User: A tyrosine on a strand of TusB, a sulfurtransferase complex subunit, lies in the site facing this antibody Fv. How does the starting design meet it?

Target: MMILHLINQSPFQNDNLNTCLRFIESPDSLLLIENGVYGALQKNPCCDLLQSLSKTTQIYALQPDVLARGIHEKLLPYVKQISYTDFVALSVSHHAVQSWL

Starting design: VH: EVQLQESGPSLVKPSQTLSLTCSVTGDSRGSNEWSWIRKFPGNKLEYMGYIFISGSTSYHPSLKSRISITRDTSKNQHYLQLSSVTTEDTATYYCANNGGLYWGEGTLVTVSA VL: DIVLTQSPATLSVTPGDSVSLSCRASQSIKRYLHWYQQKSHESPRLLIKYADILMSGIPSRFSGSGSGTDFTLSINSVETEDFGMYFCQQTKSYPYTFGGGTKLEIK

Here is the predicted structure of the unmutated complex.
Amino acid sequence: MMILHLINQSPFQNDNLNTCLRFIESPDSLLLIENGVYGALQKNPCCDLLQSLSKTTQIYALQPDVLARGIHEKLLPYVKQISYTDFVALSVSHHAVQSWL
Amino acid sequence: EVQLQESGPSLVKPSQTLSLTCSVTGDSRGSNEWSWIRKFPGNKLEYMGYIFISGSTSYHPSLKSRISITRDTSKNQHYLQLSSVTTEDTATYYCANNGGLYWGEGTLVTVSA
Amino acid sequence: DIVLTQSPATLSVTPGDSVSLSCRASQSIKRYLHWYQQKSHESPRLLIKYADILMSGIPSRFSGSGSGTDFTLSINSVETEDFGMYFCQQTKSYPYTFGGGTKLEIK
């Protein structure tokens, strides 16, 4: 089973990303959207867990949301920014989408 | 684990189109992009481009007019086409997933009249 | 294009020696530098990504360091299986580019 995990809330505001990182497993993918893109900042509460995950799992951030918040130059290097078209393709290619609200 | 294997002709004449196939077997879950890289004589590596699962591509600027990377998801295959080849395109061609996480074994293509 | 310069071109060592391989970028690439190993008749293998993140399954005798323009791959106590070519790659700016390689060979 391959799950696309969506995080739309900032790790500076709640524990949703931290909880997701404890359940996510290969071959799942992580996608940060809306305020969740603050989880891709070089300095964030989940840095160590994200670095460990990056060794085995693809980590994405939705580029429109990154640009809207002006943080595109401050992201962790292993977080790949993707388009909305790429997001739709990931959603279709994964067996399920898990939103962490 | 995922396995990648390049296939295609080993000899291509100048001005023709080089066409290679990357066949993906094993556990390919989590592979969301695929790349082509070539190694010239003298151990020089060139990143040629990639295709994302959306079909979006990105190509090396010097190759943009001659290169096409496509895929067939039903066959789990990715394709490289390089048009108007010259002897300077002689190289070992590799496919790779997710920015180089796993690489195929490589296939030598010689461009010669 | 960002040029990566690897030095030395060849490094001859005895198993058990510790070595360092250099990669220098023509402009800052922050931490977007990756190290590959390619042994004779094999495909490249990703050792280290983003300057210092050791990939799963790679022996702990390998390590990476650096940021900006100067990067180092270190091998503590070289083993016979380590001989081969080592390439650095940058992914800060497109087109992505590789260094010219360092050959690690037995003395």

Model: Every structure and binding verdict here comes from computation rather than experiment. H: and L: mark the antibody's heavy and light chains, target residues have no prefix, and numbering is sequential along each chain.

That tyrosine, Y60, joins L90 in a patch covered by H:N32 and H:F52. The light chain lies over the loop containing P77 and Y78.

User: Give a verdict on L:Y50R: is predicted binding tighter, looser or the same?

Model: Much looser, by prediction. In CDR-L2, L:Y50 rests against P77 and Y78 and hydrogen-bonds to the P77 backbone. With arginine, no reliable binding arrangement emerges. A flexible, charged side chain probably replaces that flat ring poorly. The starting design remains the current lead.

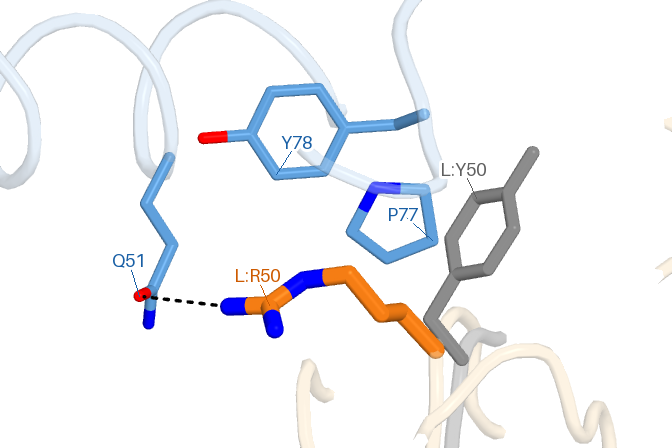
L:Y50R near Q51, P77 and Y78, with the old side chain gray, the new one orange and target residues blue. These views use one predicted model apiece and draw its polar contacts as dashes; the text follows the consensus of the predictions, so the two can differ.

User: Pick the word for H:G99F/L:Y50R binding: stronger or weaker?

Model: Predicted to be far weaker. H:G99 in CDR-H3 has no stable contact to lose, but adding a ring there does not make up for replacing L:Y50. The antibody's placement is again uncertain.

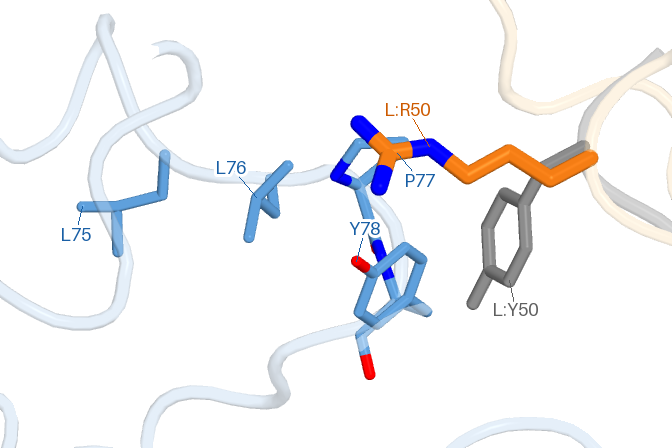
L:Y50R near L75, L76, P77 and Y78, with the variant overlaid on the earlier pose.

User: Does H:F52L strengthen or weaken the complex?

Model: It greatly weakens the modelled complex. H:F52 in CDR-H2 spans Y60, K80, D86 and L90, whereas the leucine variant finds no convincing fit. Leucine is also hydrophobic, so the ring's breadth and shape seem to matter.

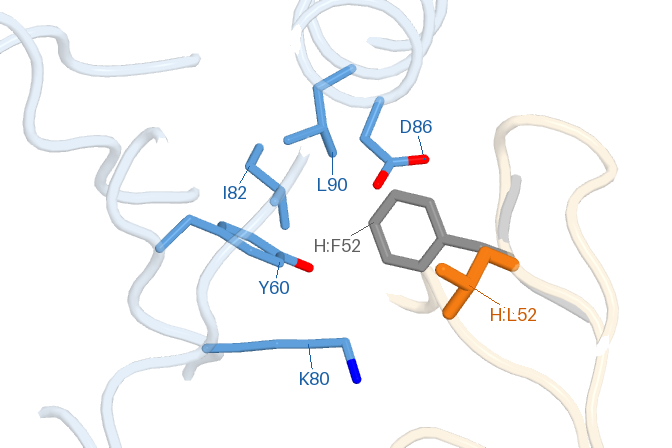
H:F52L among Y60, K80, I82, D86 and L90.

User: Does H:F52H/H:S54G hold onto the target as well as the current lead?

Model: No, its predicted hold is much poorer. Histidine puts a smaller, more polar ring at the Y60 patch, and glycine removes the serine that touches T85 and hydrogen-bonds to D86. Either loss could explain why no dependable pose appears.

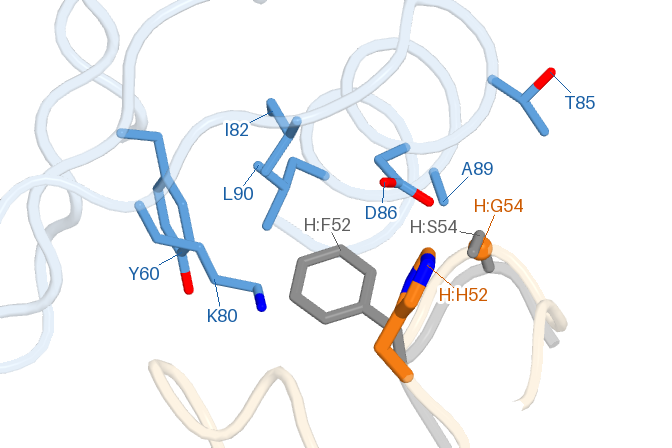
H:F52H/H:S54G overlaid on the earlier pose, near Y60, T85, D86 and L90.

User: What about H:F52Y/H:I53V: tighter, looser or the same?

Model: Far looser in the prediction. Tyrosine adds a hydroxyl that may be hard to bury, while valine shortens the side chain covering A89 and L90. The binding geometry is unresolved, and this round cannot separate the substitutions.

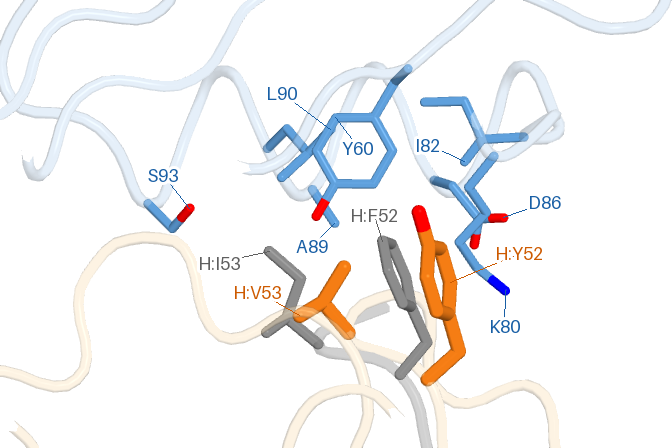
H:F52Y/H:I53V overlaid on the earlier pose, beside Y60, D86, A89 and L90.

User: Is binding stronger or weaker with H:E33Y/H:F52L?

Model: Much weaker, as computed. The salt bridge from H:E33 in CDR-H1 to K80 goes, along with the phenylalanine ring. The antibody sits differently, with H:Y33 against V97 and S99, and H:L52 against S91 and V97. Since H:F52L fares badly alone, the tyrosine's share is unclear.

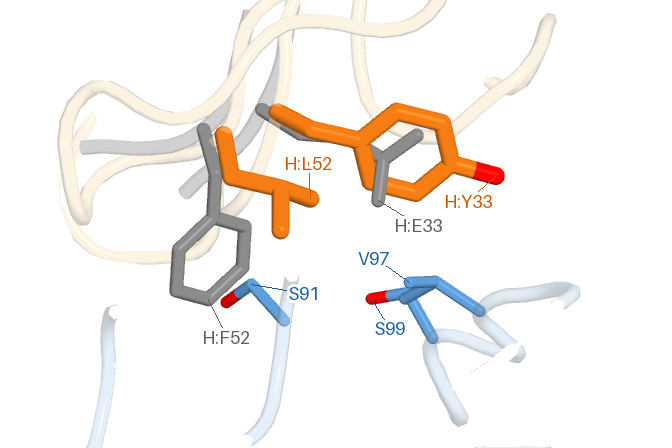
H:E33Y/H:F52L near S91, V97 and S99, with the old binder overlaid on the new pose.

User: Does H:G30H strengthen the complex or weaken it?

Model: It is predicted to weaken it sharply. H:G30 in CDR-H1 only grazes M2, P27 and Q58. Histidine lies against S26 and P27 and hydrogen-bonds to S26, so the contacts do not explain the decline. The loop may need glycine's backbone freedom.

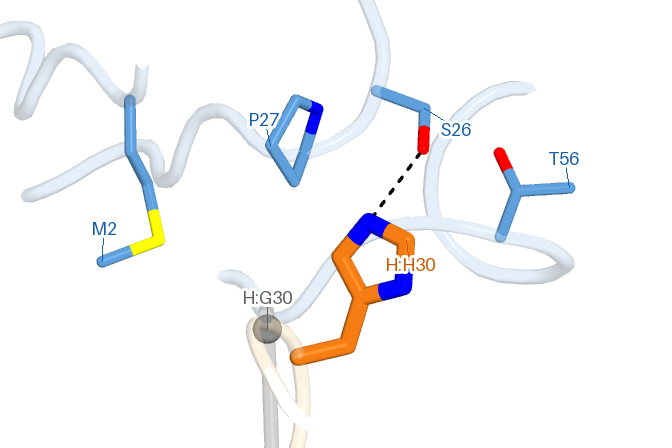
H:G30H beside M2, S26, P27 and T56.

User: Does H:N32H/H:G99F hold on as well as the starting design?

Model: Yes, and even better by prediction, so it becomes the current lead. H:H32 in CDR-H1 keeps asparagine's hydrogen bond to Y60 and its contacts with Y60 and L90, and also reaches Q58. H:F99 meets Q58 and K80, where glycine offers nothing steady.

The added ring surface may outweigh what disappears: the H:E33 salt bridge, H:R29 against M2 and H:F52 against K80. Neither substitution can take sole credit.

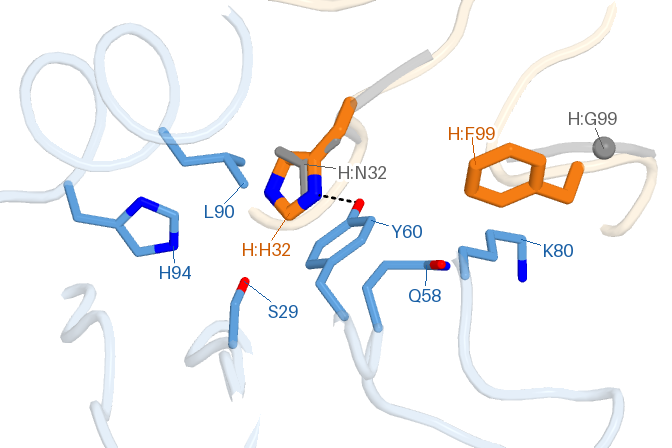
H:N32H/H:G99F among Q58, Y60, K80 and L90.

User: Against that new lead, is L:Y32M/L:Y50R tighter, looser or the same?

Model: Predicted binding is far looser. L:Y32 in CDR-L1 and L:Y50 both lean on P77, and replacing them leaves no trustworthy pose. Aromatic faces often suit proline, though L:Y50R alone could account for this result.

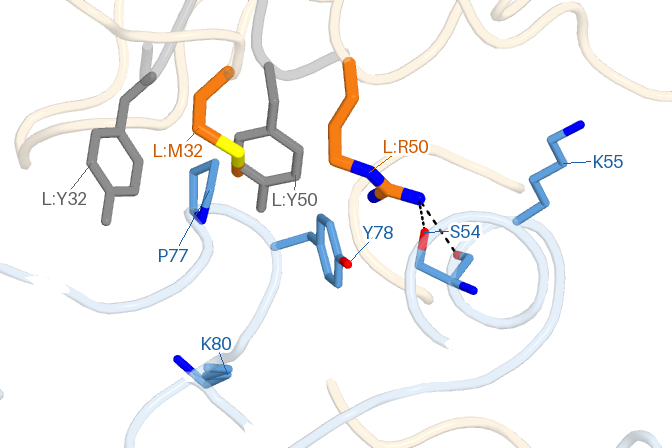
L:Y32M/L:Y50R near K55, P77, Y78 and K80.

User: Which word fits H:S31I/L:Y94F, stronger or weaker?

Model: Stronger in the prediction, and both substitutions join the current lead. Neither position, in CDR-H1 and CDR-L3 respectively, touches the target consistently before or after. Elsewhere, H:F52 gains contact with K80 and H:I53 with A89, while Q58 loses its hydrogen bond with H:N98 and its contact with H:F99. The benefit may be indirect, as these shifts do not clearly explain it.

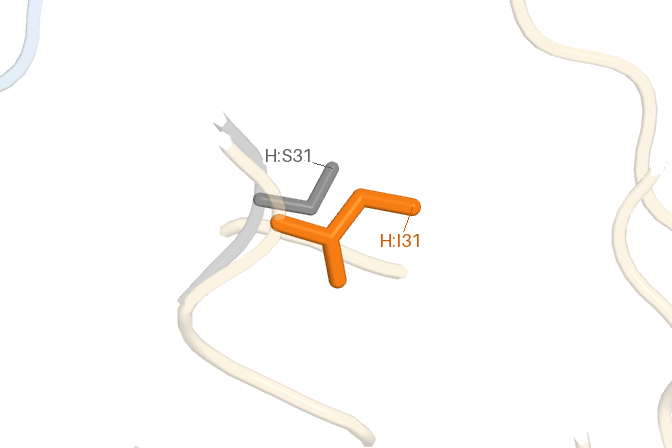
H:S31I, with no target residue near enough to draw.

User: Does L:K49H strengthen or weaken the complex?

Model: It strengthens the modelled complex and is carried forward. At this framework position, lysine hydrogen-bonds to the backbone of S54. Histidine both hydrogen-bonds to S54 and nestles against it, suggesting that a compact polar ring suits this helix better. H:F52 meanwhile loses its K80 contact.

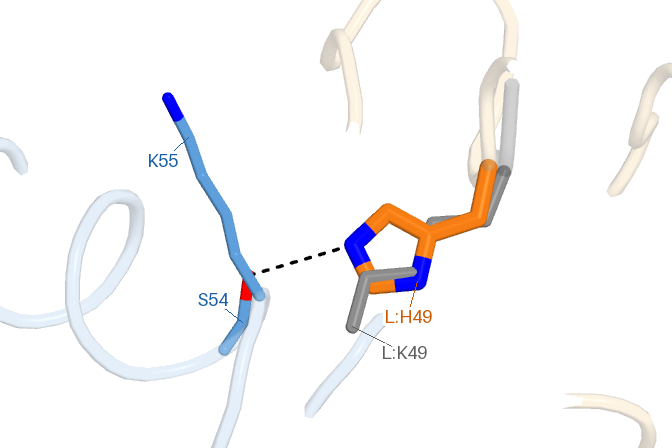
L:K49H beside S54 and K55.

User: Does H:R29G/H:I53T still hold on as well?

Model: No, it is expected to hold far less well. Glycine removes the CDR-H1 side chain resting on P27, and threonine brings a hydroxyl to the position covering nonpolar A89 and L90. No clear pose results, and either substitution could be responsible.

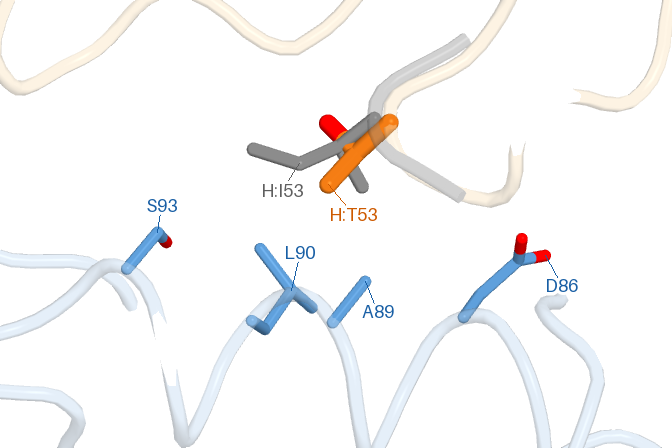
H:I53T near D86, A89, L90 and S93, with the variant overlaid on the earlier pose.

User: Give a verdict on H:F52R/L:I53V: tighter, looser or the same?

Model: Much looser, as modelled. In the current lead, H:F52 covers Y60, I82 and D86, while L:I53 in CDR-L2 meets Q51, K55 and Y78. The variant shifts position: arginine hydrogen-bonds to the I24 backbone and touches E25, and valine meets P77. The largely nonpolar Y60 patch plausibly disfavors a charge, although valine may contribute.

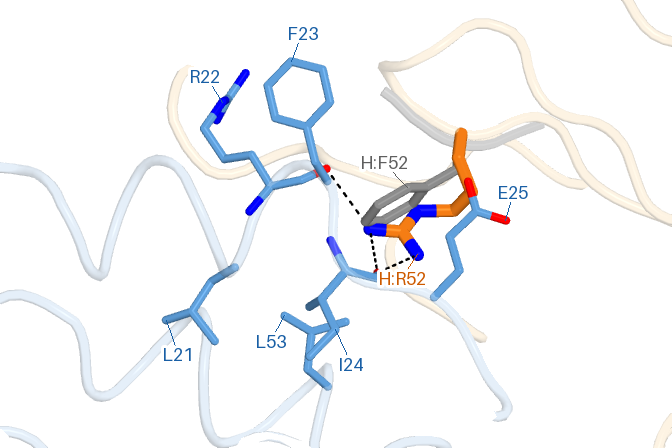
H:F52R near F23, I24 and E25, with the old binder overlaid on the new pose.

User: Stronger or weaker for H:L101I/L:I53Y?

Model: Far weaker, by prediction. The CDR-H3 substitution merely trades a glancing contact with K55 for one with Q58. L:Y53 keeps Q51 and Y78 but loses K55. Also lost are the L:H49 hydrogen bond to S54, L:M55 against K55 and H:I53 against A89. The bulkier tyrosine may unsettle its neighbors, but its effect is not isolated.

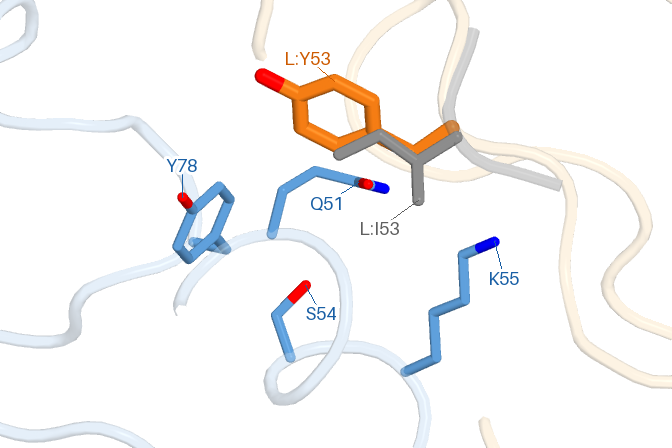
L:I53Y among Q51, S54, K55 and Y78.

User: Does H:H32A/H:F99G strengthen or weaken the complex?

Model: It greatly weakens the predicted complex. Alanine only brushes Y60, giving up histidine's hydrogen bond and its contacts with Q58 and L90. Glycine loses K80, although H:F52 regains it. This supports the value of the two rings together without apportioning it.

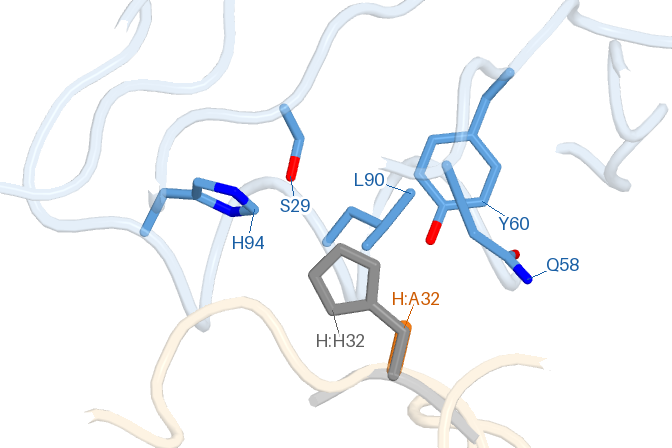
H:H32A beside Q58, Y60, L90 and H94.

User: Which design comes out best overall?

Model: The one carrying H:S31I/H:N32H/H:G99F/L:K49H/L:Y94F. It has a confidently modelled interface and is predicted to bind far better than the start.

Final design: VH: EVQLQESGPSLVKPSQTLSLTCSVTGDSRGIHEWSWIRKFPGNKLEYMGYIFISGSTSYHPSLKSRISITRDTSKNQHYLQLSSVTTEDTATYYCANNFGLYWGEGTLVTVSA VL: DIVLTQSPATLSVTPGDSVSLSCRASQSIKRYLHWYQQKSHESPRLLIHYADILMSGIPSRFSGSGSGTDFTLSINSVETEDFGMYFCQQTKSFPYTFGGGTKLEIK

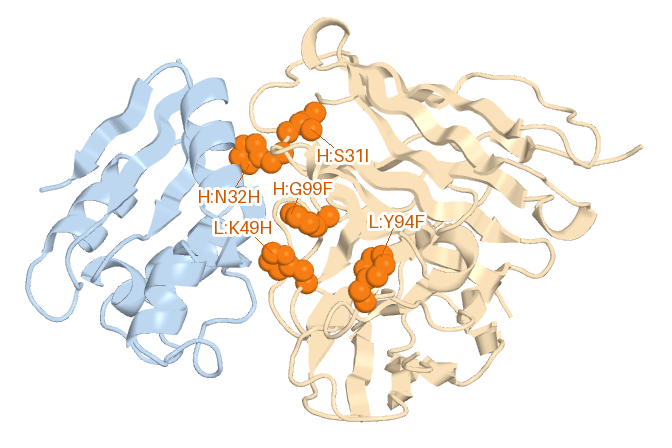
The whole final complex, with the target pale blue, the binder pale orange and side chains differing from the start as orange spheres.

User: What does this target want from a binder?

Model: Around Y60, K80 and L90, the predictions favor rings: phenylalanine at H:52, and a hydrogen-bonding histidine at H:32 paired with phenylalanine at H:99. Alongside them, hydrophobic H:I53 covers A89 and L90, and small, polar H:S54 bonds to D86.

On the light chain, they favor tyrosine at L:50 against P77 and Y78, and histidine at L:49 against S54. The best design also keeps aromatic L:Y32 on P77, branched L:I53 between the helix and Y78, and positive L:K30 paired with E73.

They argue against arginine at L:50, histidine at H:30 and replacing H:F52. Swapping the isoleucine at H:53 or L:53 also looks unfavorable, though that evidence comes only from paired substitutions.